# Reshaping a nanobody against ribosomal protein uS15

Target, bacterial small ribosomal subunit protein uS15: MISKQEKKLLVKKYGKNEKDTGNAFVQVALLTHDIEKLKPHFQANPKDFHSRRGFLAKITQRKTLLAYLKKNDPETYLKCLEEFKLRK

Starting nanobody (VHH): QVQLVESGGGLVQSGDSLRLSCTASGRTSDFLWIGWYRQAPGKRRELVADITQKGKLNYADSVKGRFTISRDNTKDTVYLQMNSLKPEDTAVYYCNALDSESLDEYWGKGTQVTVSS

Predicted structure:
Amino acid sequence: MISKQEKKLLVKKYGKNEKDTGNAFVQVALLTHDIEKLKPHFQANPKDFHSRRGFLAKITQRKTLLAYLKKNDPETYLKCLEEFKLRK
Amino acid sequence: QVQLVESGGGLVQSGDSLRLSCTASGRTSDFLWIGWYRQAPGKRRELVADITQKGKLNYADSVKGRFTISRDNTKDTVYLQMNSLKPEDTAVYYCNALDSESLDEYWGKGTQVTVSS
Repeated sequence: MISKQEKKLLVKKYGKNEKDTGNAFVQVALLTHDIEKLKPHFQANPKDFHSRRGFLAKITQRKTLLAYLKKNDPETYLKCLEEFKLRK
Repeated sequence: QVQLVESGGGLVQSGDSLRLSCTASGRTSDFLWIGWYRQAPGKRRELVADITQKGKLNYADSVKGRFTISRDNTKDTVYLQMNSLKPEDTAVYYCNALDSESLDEYWGKGTQVTVSS
């Protein structure tokens, strides 16, 4: 789980300002940060089924948001792929 | 593009054994996890067993001691050895995997296991 302080830094970095939490690019950044922090946990902790459900949900949320961006804002979509090193 | 193909299902009697196979084709990276779910008529799909990327094994409580999951190091195949089968093990068994790089989730079409009393 991202700390409150880390979230503020990411919103400021990728948004218009530190309150720009609804920005689609910012939301992809937050989801990506959470996903990457959780990956090593699931490589080593087979019994954490509750966290696995939350992990899969974050992956799905990011995919849905990227699909929305691909259709409605292709420039931001491509920025997401490049910035977060995601495959098309 | 990953395809998961299950085999080895069938009709057996209570107390019998079966071995299921799941072969993954088309992948270029490892899986964060790969394993088996099952779904009995009128019930939700439930995890049976899986293997994580670092080789950790995980089993549902209902199958511990009876089922063994393993992976073939020379092939992209995961096995589920099912011993001491019970009628409550009757279900469609689905292979499931999560690609470690793309994070795409894959499901096989399933193989029927029926255990008569």

The site on the target is mostly helical, with a loop at N45, P46 and K47. It mixes nonpolar side chains, including F42, F49, F55, L56 and I59, with polar Q43 and basic K39, R52 and K63.

All structures and binding outcomes here come from a predictive model rather than from experiments. Residues are numbered sequentially along each chain, not by an antibody scheme. Each mutant is made from the current lead, initially the starting nanobody, and compared with it.

## 1. N58->I/L98->Y/L103->F

What happens when CDR2 gains an isoleucine and two CDR3 leucines turn aromatic?

Predicted affinity is far lower. In the lead, binder N58 touches target F49 and hydrogen-bonds to the P46 backbone, L98 rests on target L56, and L103 meets target K39 and I59. The mutant cannot be placed reliably. The rings may crowd the interface, but no single mutation can be blamed.

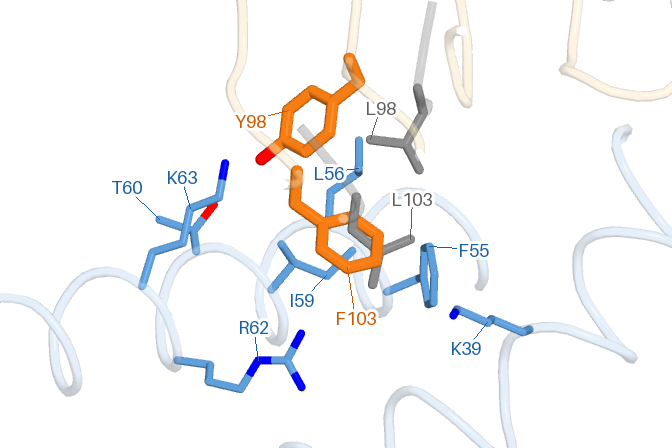
L103->F and L98->Y near target K39, L56 and I59, with old side chains gray, new ones orange and target residues blue. Each close-up shows one of several predicted models, with close polar atoms joined by dashes; the description keeps to bonds found in a majority of the models.

## 2. D99->E

Does lengthening this acidic CDR3 side chain matter?

Predicted affinity is essentially unchanged, and the lead stays. Neither acid keeps a steady hold on the target. Binder L98 picks up target F55 and binder E105 reaches target L56, without evident benefit.

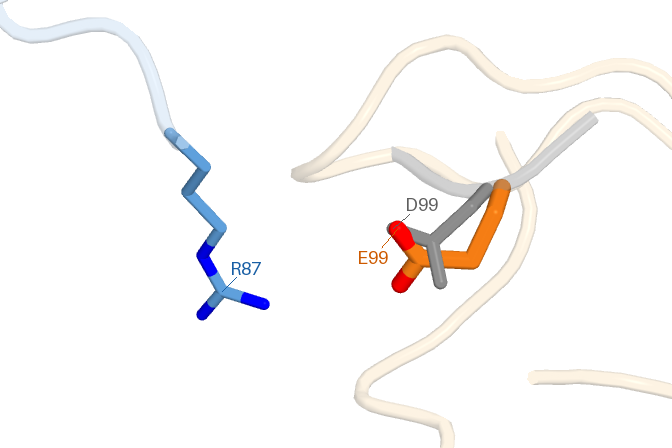
D99->E, shown with target R87.

## 3. L32->M

How does a flexible methionine fare in CDR1?

It scores about level with the lead and is not kept. Binder L32 lies against target Q43 and F55, and methionine adds target K39 and F42. Touching more residues does not by itself improve a design.

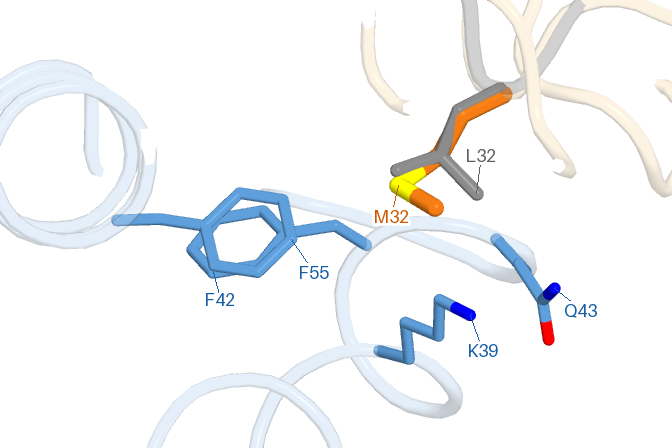
L32->M beside target K39, F42, Q43 and F55.

## 4. L98->M

What does the same exchange do in CDR3?

The mutant scores below the lead. Binder L98 sits against target L56, whereas methionine leaves the binding geometry uncertain. A branched leucine may fit this nonpolar patch better than a longer, more mobile chain.

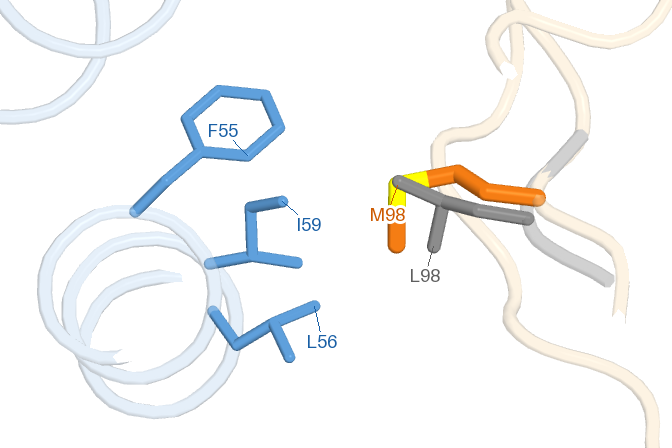
L98->M with target F55, L56 and I59.

## 5. W33->V

What follows from trading the CDR1 tryptophan for valine?

Predicted affinity is much lower. Binder W33 spans target F42, R52, F55 and L56, and with valine no dependable complex emerges. Valine is hydrophobic too, but probably too small to cover the surface that the broad indole ring does.

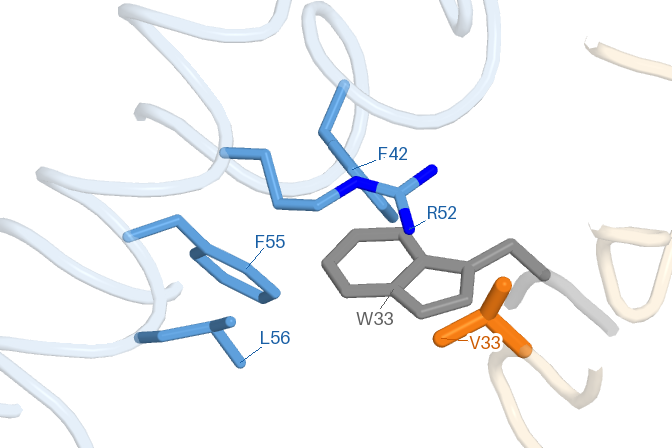
W33->V with target F42, R52, F55 and L56.

## 6. N58->K

How does a lysine at this CDR2 position compare?

It scores above the lead, so N58->K is carried forward. Asparagine's hydrogen bond to the target P46 backbone and its contact with target F49 disappear, while lysine lies along target P46 and K47.

Elsewhere, binder Y37 meets target F49, binder Q53 forms a backbone hydrogen bond with target Q43, and binder K54 reaches target A44. Binder K64 also no longer sits near the like-charged target K47. The gain may come from this wider adjustment more than from the added charge.

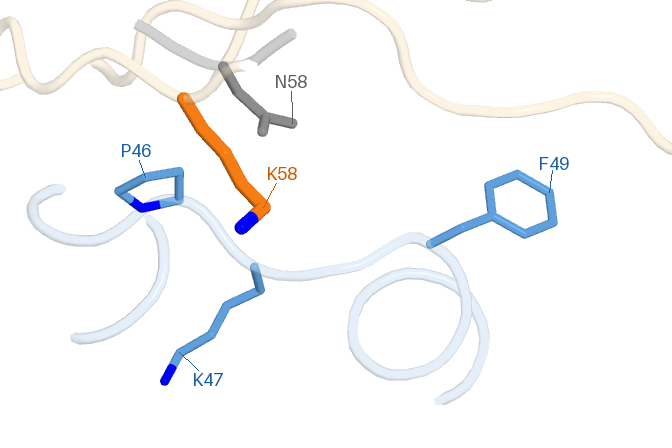
N58->K beside target P46, K47 and F49.

## 7. K54->P

What is the effect of a proline in CDR2?

The mutant falls far below the current lead. Binder K54 touches target Q43 and A44 and shares a backbone hydrogen bond with Q43. Proline makes no lasting contact, and binder T52 loses its own bond to that target backbone. Proline lacks an amide hydrogen and restricts loop shape, and either could explain the loss.

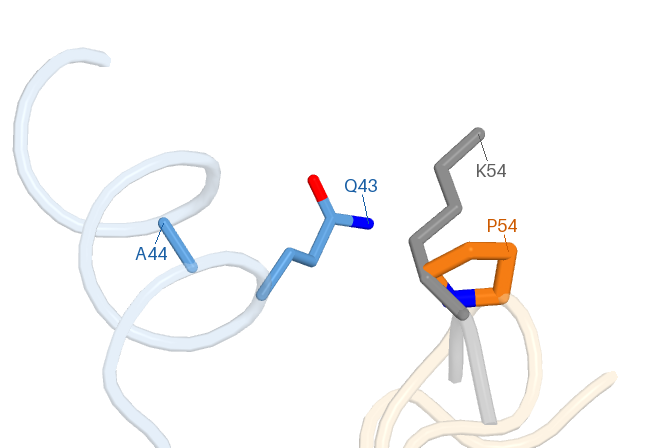
K54->P with target Q43 and A44.

## 8. L32->I

Does moving the branch point of this CDR1 side chain make a difference?

Predicted affinity is higher, and L32->I joins N58->K in the lead. Before the mutation, binder L32 touches target K39, F42, Q43 and F55, and isoleucine keeps all but F55. The contacts do not explain the gain, though branching nearer the backbone might steady the loop.

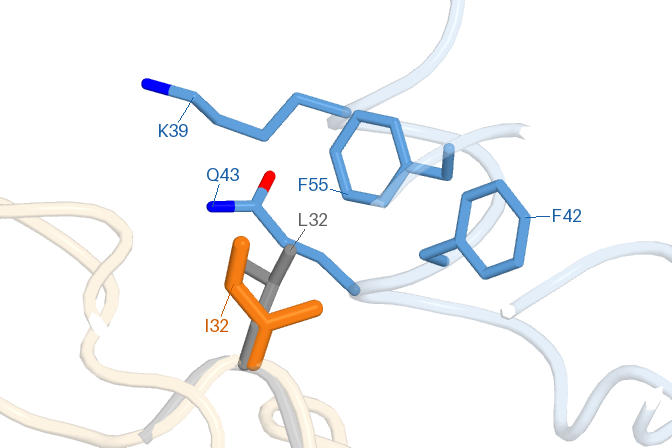
L32->I among target K39, F42, Q43 and F55.

## 9. W33->F/L98->W/L103->Y

What if the CDR1 ring shrinks while CDR3 acquires two aromatics?

This combination scores far below the lead. Binder W33 and L98 normally share target F55 and L56, with L103 on target I59, but the mutant has no trustworthy placement. Redistributing bulk may spoil their joint fit, although the individual effects cannot be separated.

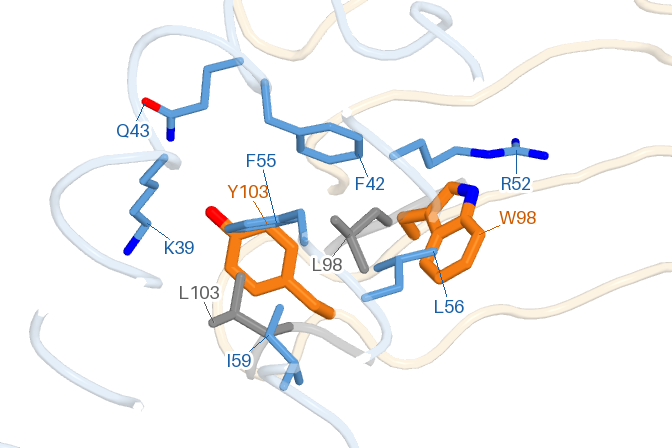
L103->Y and L98->W with target residues including K39, F55, L56 and I59.

## 10. K54->P

How does this proline behave now that the binder carries I32?

Predicted affinity is again far lower. The backbone bond from binder K54 to target Q43 goes, as does the contact with target A44, and proline only grazes Q43. Binder I32 also loses target K39 and Q43. The same result in two backgrounds suggests a problem local to CDR2.

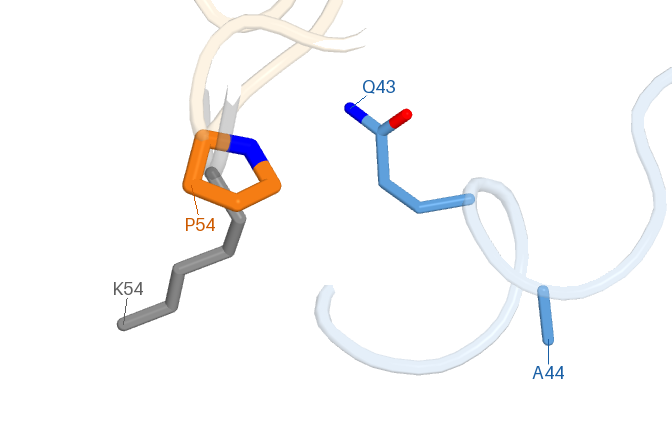
K54->P beside target Q43 and A44.

## 11. D50->T

What comes of replacing this CDR2 acid with a neutral threonine?

The two designs score about the same, so the lead keeps D50. Its salt bridge to target R52 gives way to a hydrogen bond and packing against the same arginine. Threonine's hydroxyl and methyl groups apparently make up for the lost charge pairing.

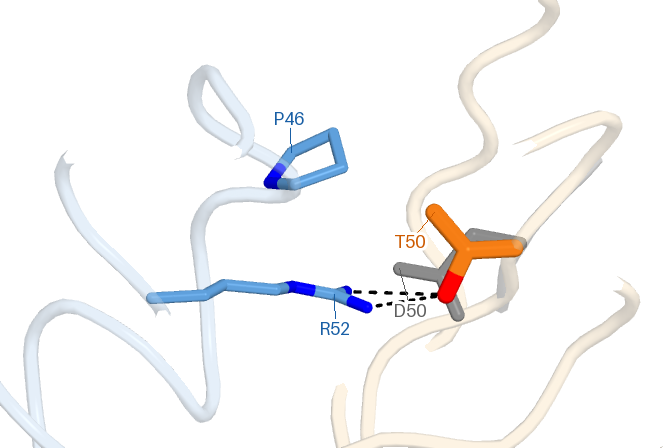
D50->T with target P46 and R52.

## 12. D50->T/K58->H/D104->E

And if that threonine comes with a CDR2 histidine and a CDR3 glutamate?

Predicted affinity is higher, and all three mutations enter the lead. Binder T50 replaces the salt bridge with a hydrogen bond to target R52 and nestles against target P46 and R52. Binder K58 touches only target P46 in the preceding lead, whereas H58 covers P46, K47 and F49. Binder E104 preserves the salt bridge to target K63.

In the binder framework, L47 takes over from Y37 against target F49. Threonine and a flat histidine ring may together suit the surface around target P46, but this comparison credits only the set.

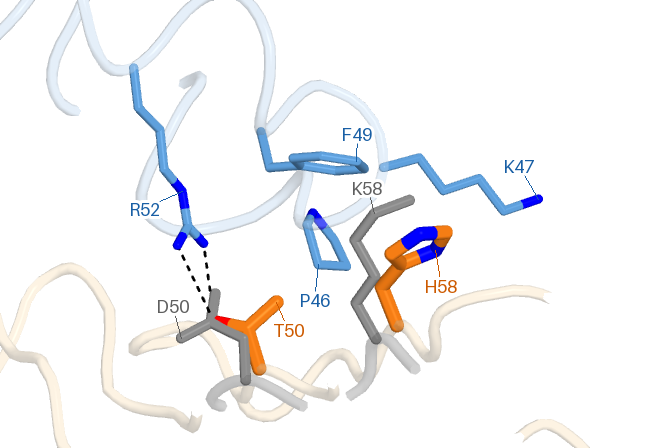
K58->H and D50->T with target P46, K47, F49 and R52.

## 13. L103->G

How does the binder respond to glycine at this CDR3 position?

It scores far below the current lead. Binder L103 leans on target K39 and I59, and with glycine the complex is no longer modelled with confidence. Lost hydrophobic packing and a looser loop are both plausible causes.

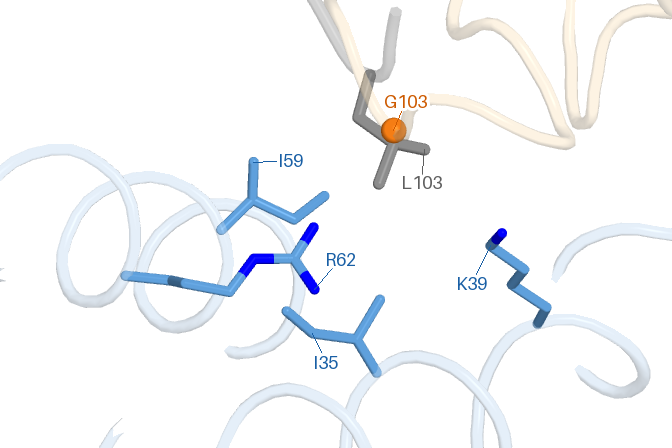
L103->G with target I35, K39, I59 and R62.

## 14. L98->Y

What does this CDR3 tyrosine do on its own?

Predicted affinity is much lower. Binder L98 fits against target F55 and L56, while tyrosine yields no reliable arrangement. Together with the methionine result, this suggests that the patch prefers leucine's compact, branched shape. Position 98 may therefore contribute to the losses in mutants 1 and 9.

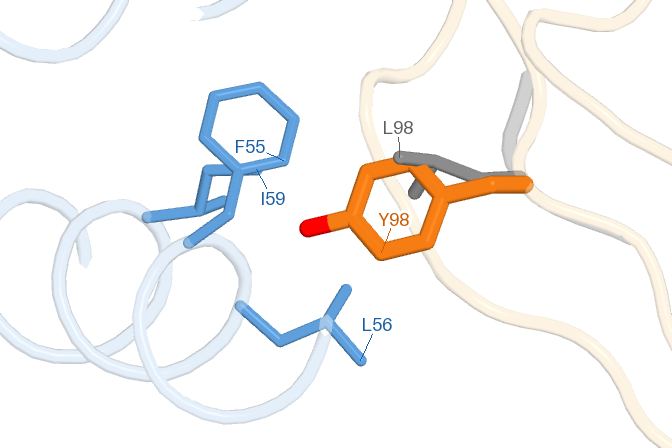
L98->Y laid onto the earlier design's pose, with target F55, L56 and I59.

## 15. T50->D

What happens when the original aspartate returns to CDR2?

The reversion scores far below the lead. It restores the salt bridge to target R52 but gives up threonine's packing on target P46 and R52. The two residues are about equivalent in mutant 11, so threonine's value appears to depend on binder H58, E104 or both. A neutral mutation can become important once other positions change.

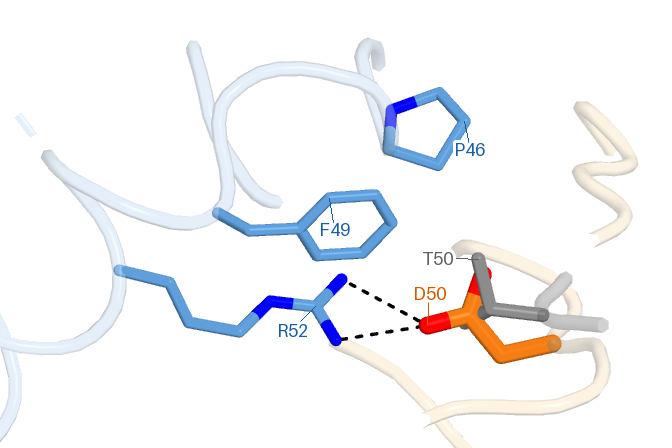
T50->D with target P46, F49 and R52.

## 16. K54->Y

How does tyrosine compare with this CDR2 lysine?

Its predicted affinity is far lower. Tyrosine still touches target Q43 and A44, but the backbone hydrogen bond with Q43 is missing. Both proline mutants lose that bond too, which points to backbone alignment as the likely common factor.

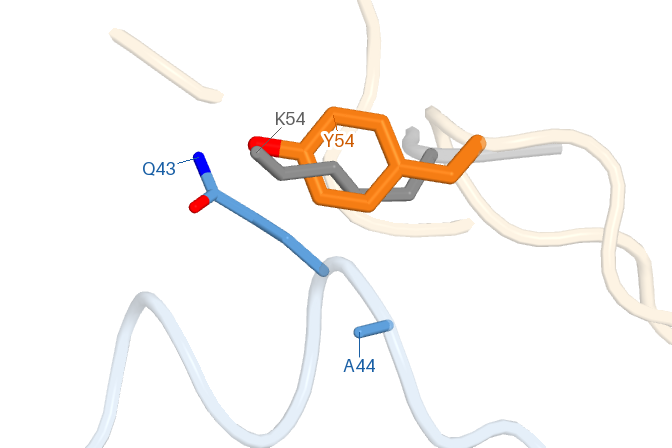
K54->Y beside target Q43 and A44.

## 17. T50->W

What does a large aromatic do at position 50 in CDR2?

The mutant lands far below the lead. Tryptophan keeps contact with target P46 and R52, adds target F49 and hydrogen-bonds to the P46 backbone. However, threonine's bond to target R52 is gone, and binder L47 loses target F49. The ring may displace interactions worth more than those it adds.

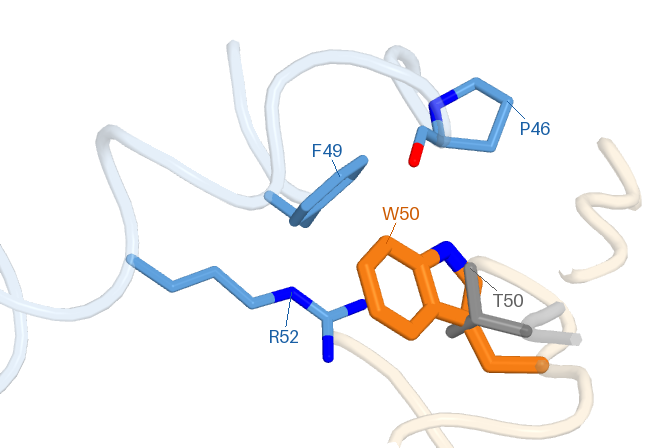
T50->W with target P46, F49 and R52.

## The resulting design and what uS15 asks of a binder

The best design overall is mutant 12: QVQLVESGGGLVQSGDSLRLSCTASGRTSDFIWIGWYRQAPGKRRELVATITQKGKLHYADSVKGRFTISRDNTKDTVYLQMNSLKPEDTAVYYCNALDSESLEEYWGKGTQVTVSS

It carries L32->I/D50->T/N58->H/D104->E relative to the starting nanobody. Its predicted affinity is far higher than at the start, and its interface is modelled with confidence.

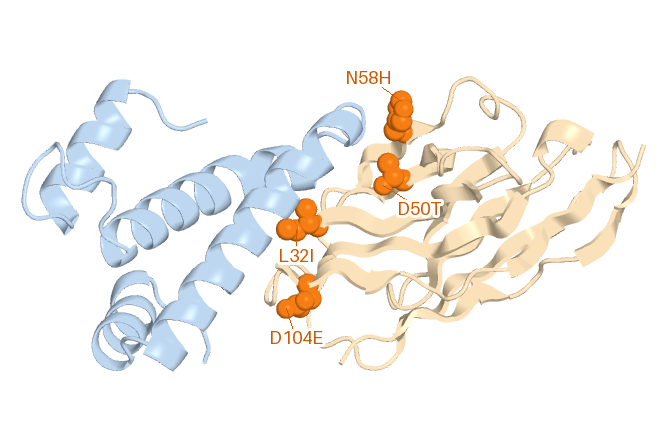
The whole final complex, with the target pale blue, the binder pale orange and side chains that differ from the start as orange spheres.

Against the target's helical surface, the predictions favor hydrophobic side chains of particular shapes. These are a broad W33 across target F42, R52, F55 and L56, a branched I32 beside target K39, F42 and Q43, a leucine at 98 on target F55 and L56, and another at 103 on target K39 and I59. An acid at binder position 104 pairs with target K63, though glutamate's own benefit is not isolated.

In CDR2, they favor a small, hydrogen-bonding T50 against target P46 and R52, accompanied by H58 over target P46, K47 and F49. They also favor keeping K54, in a stretch where binder T52, Q53 and K54 all hydrogen-bond with the backbone of target Q43.

The predictions argue against valine at binder position 33, glycine at 103, methionine or tyrosine at 98, proline or tyrosine at 54 and, in the final background, aspartate or tryptophan at 50. On this target, fit and backbone alignment appear to count for more than extra bulk or an extra charge pair.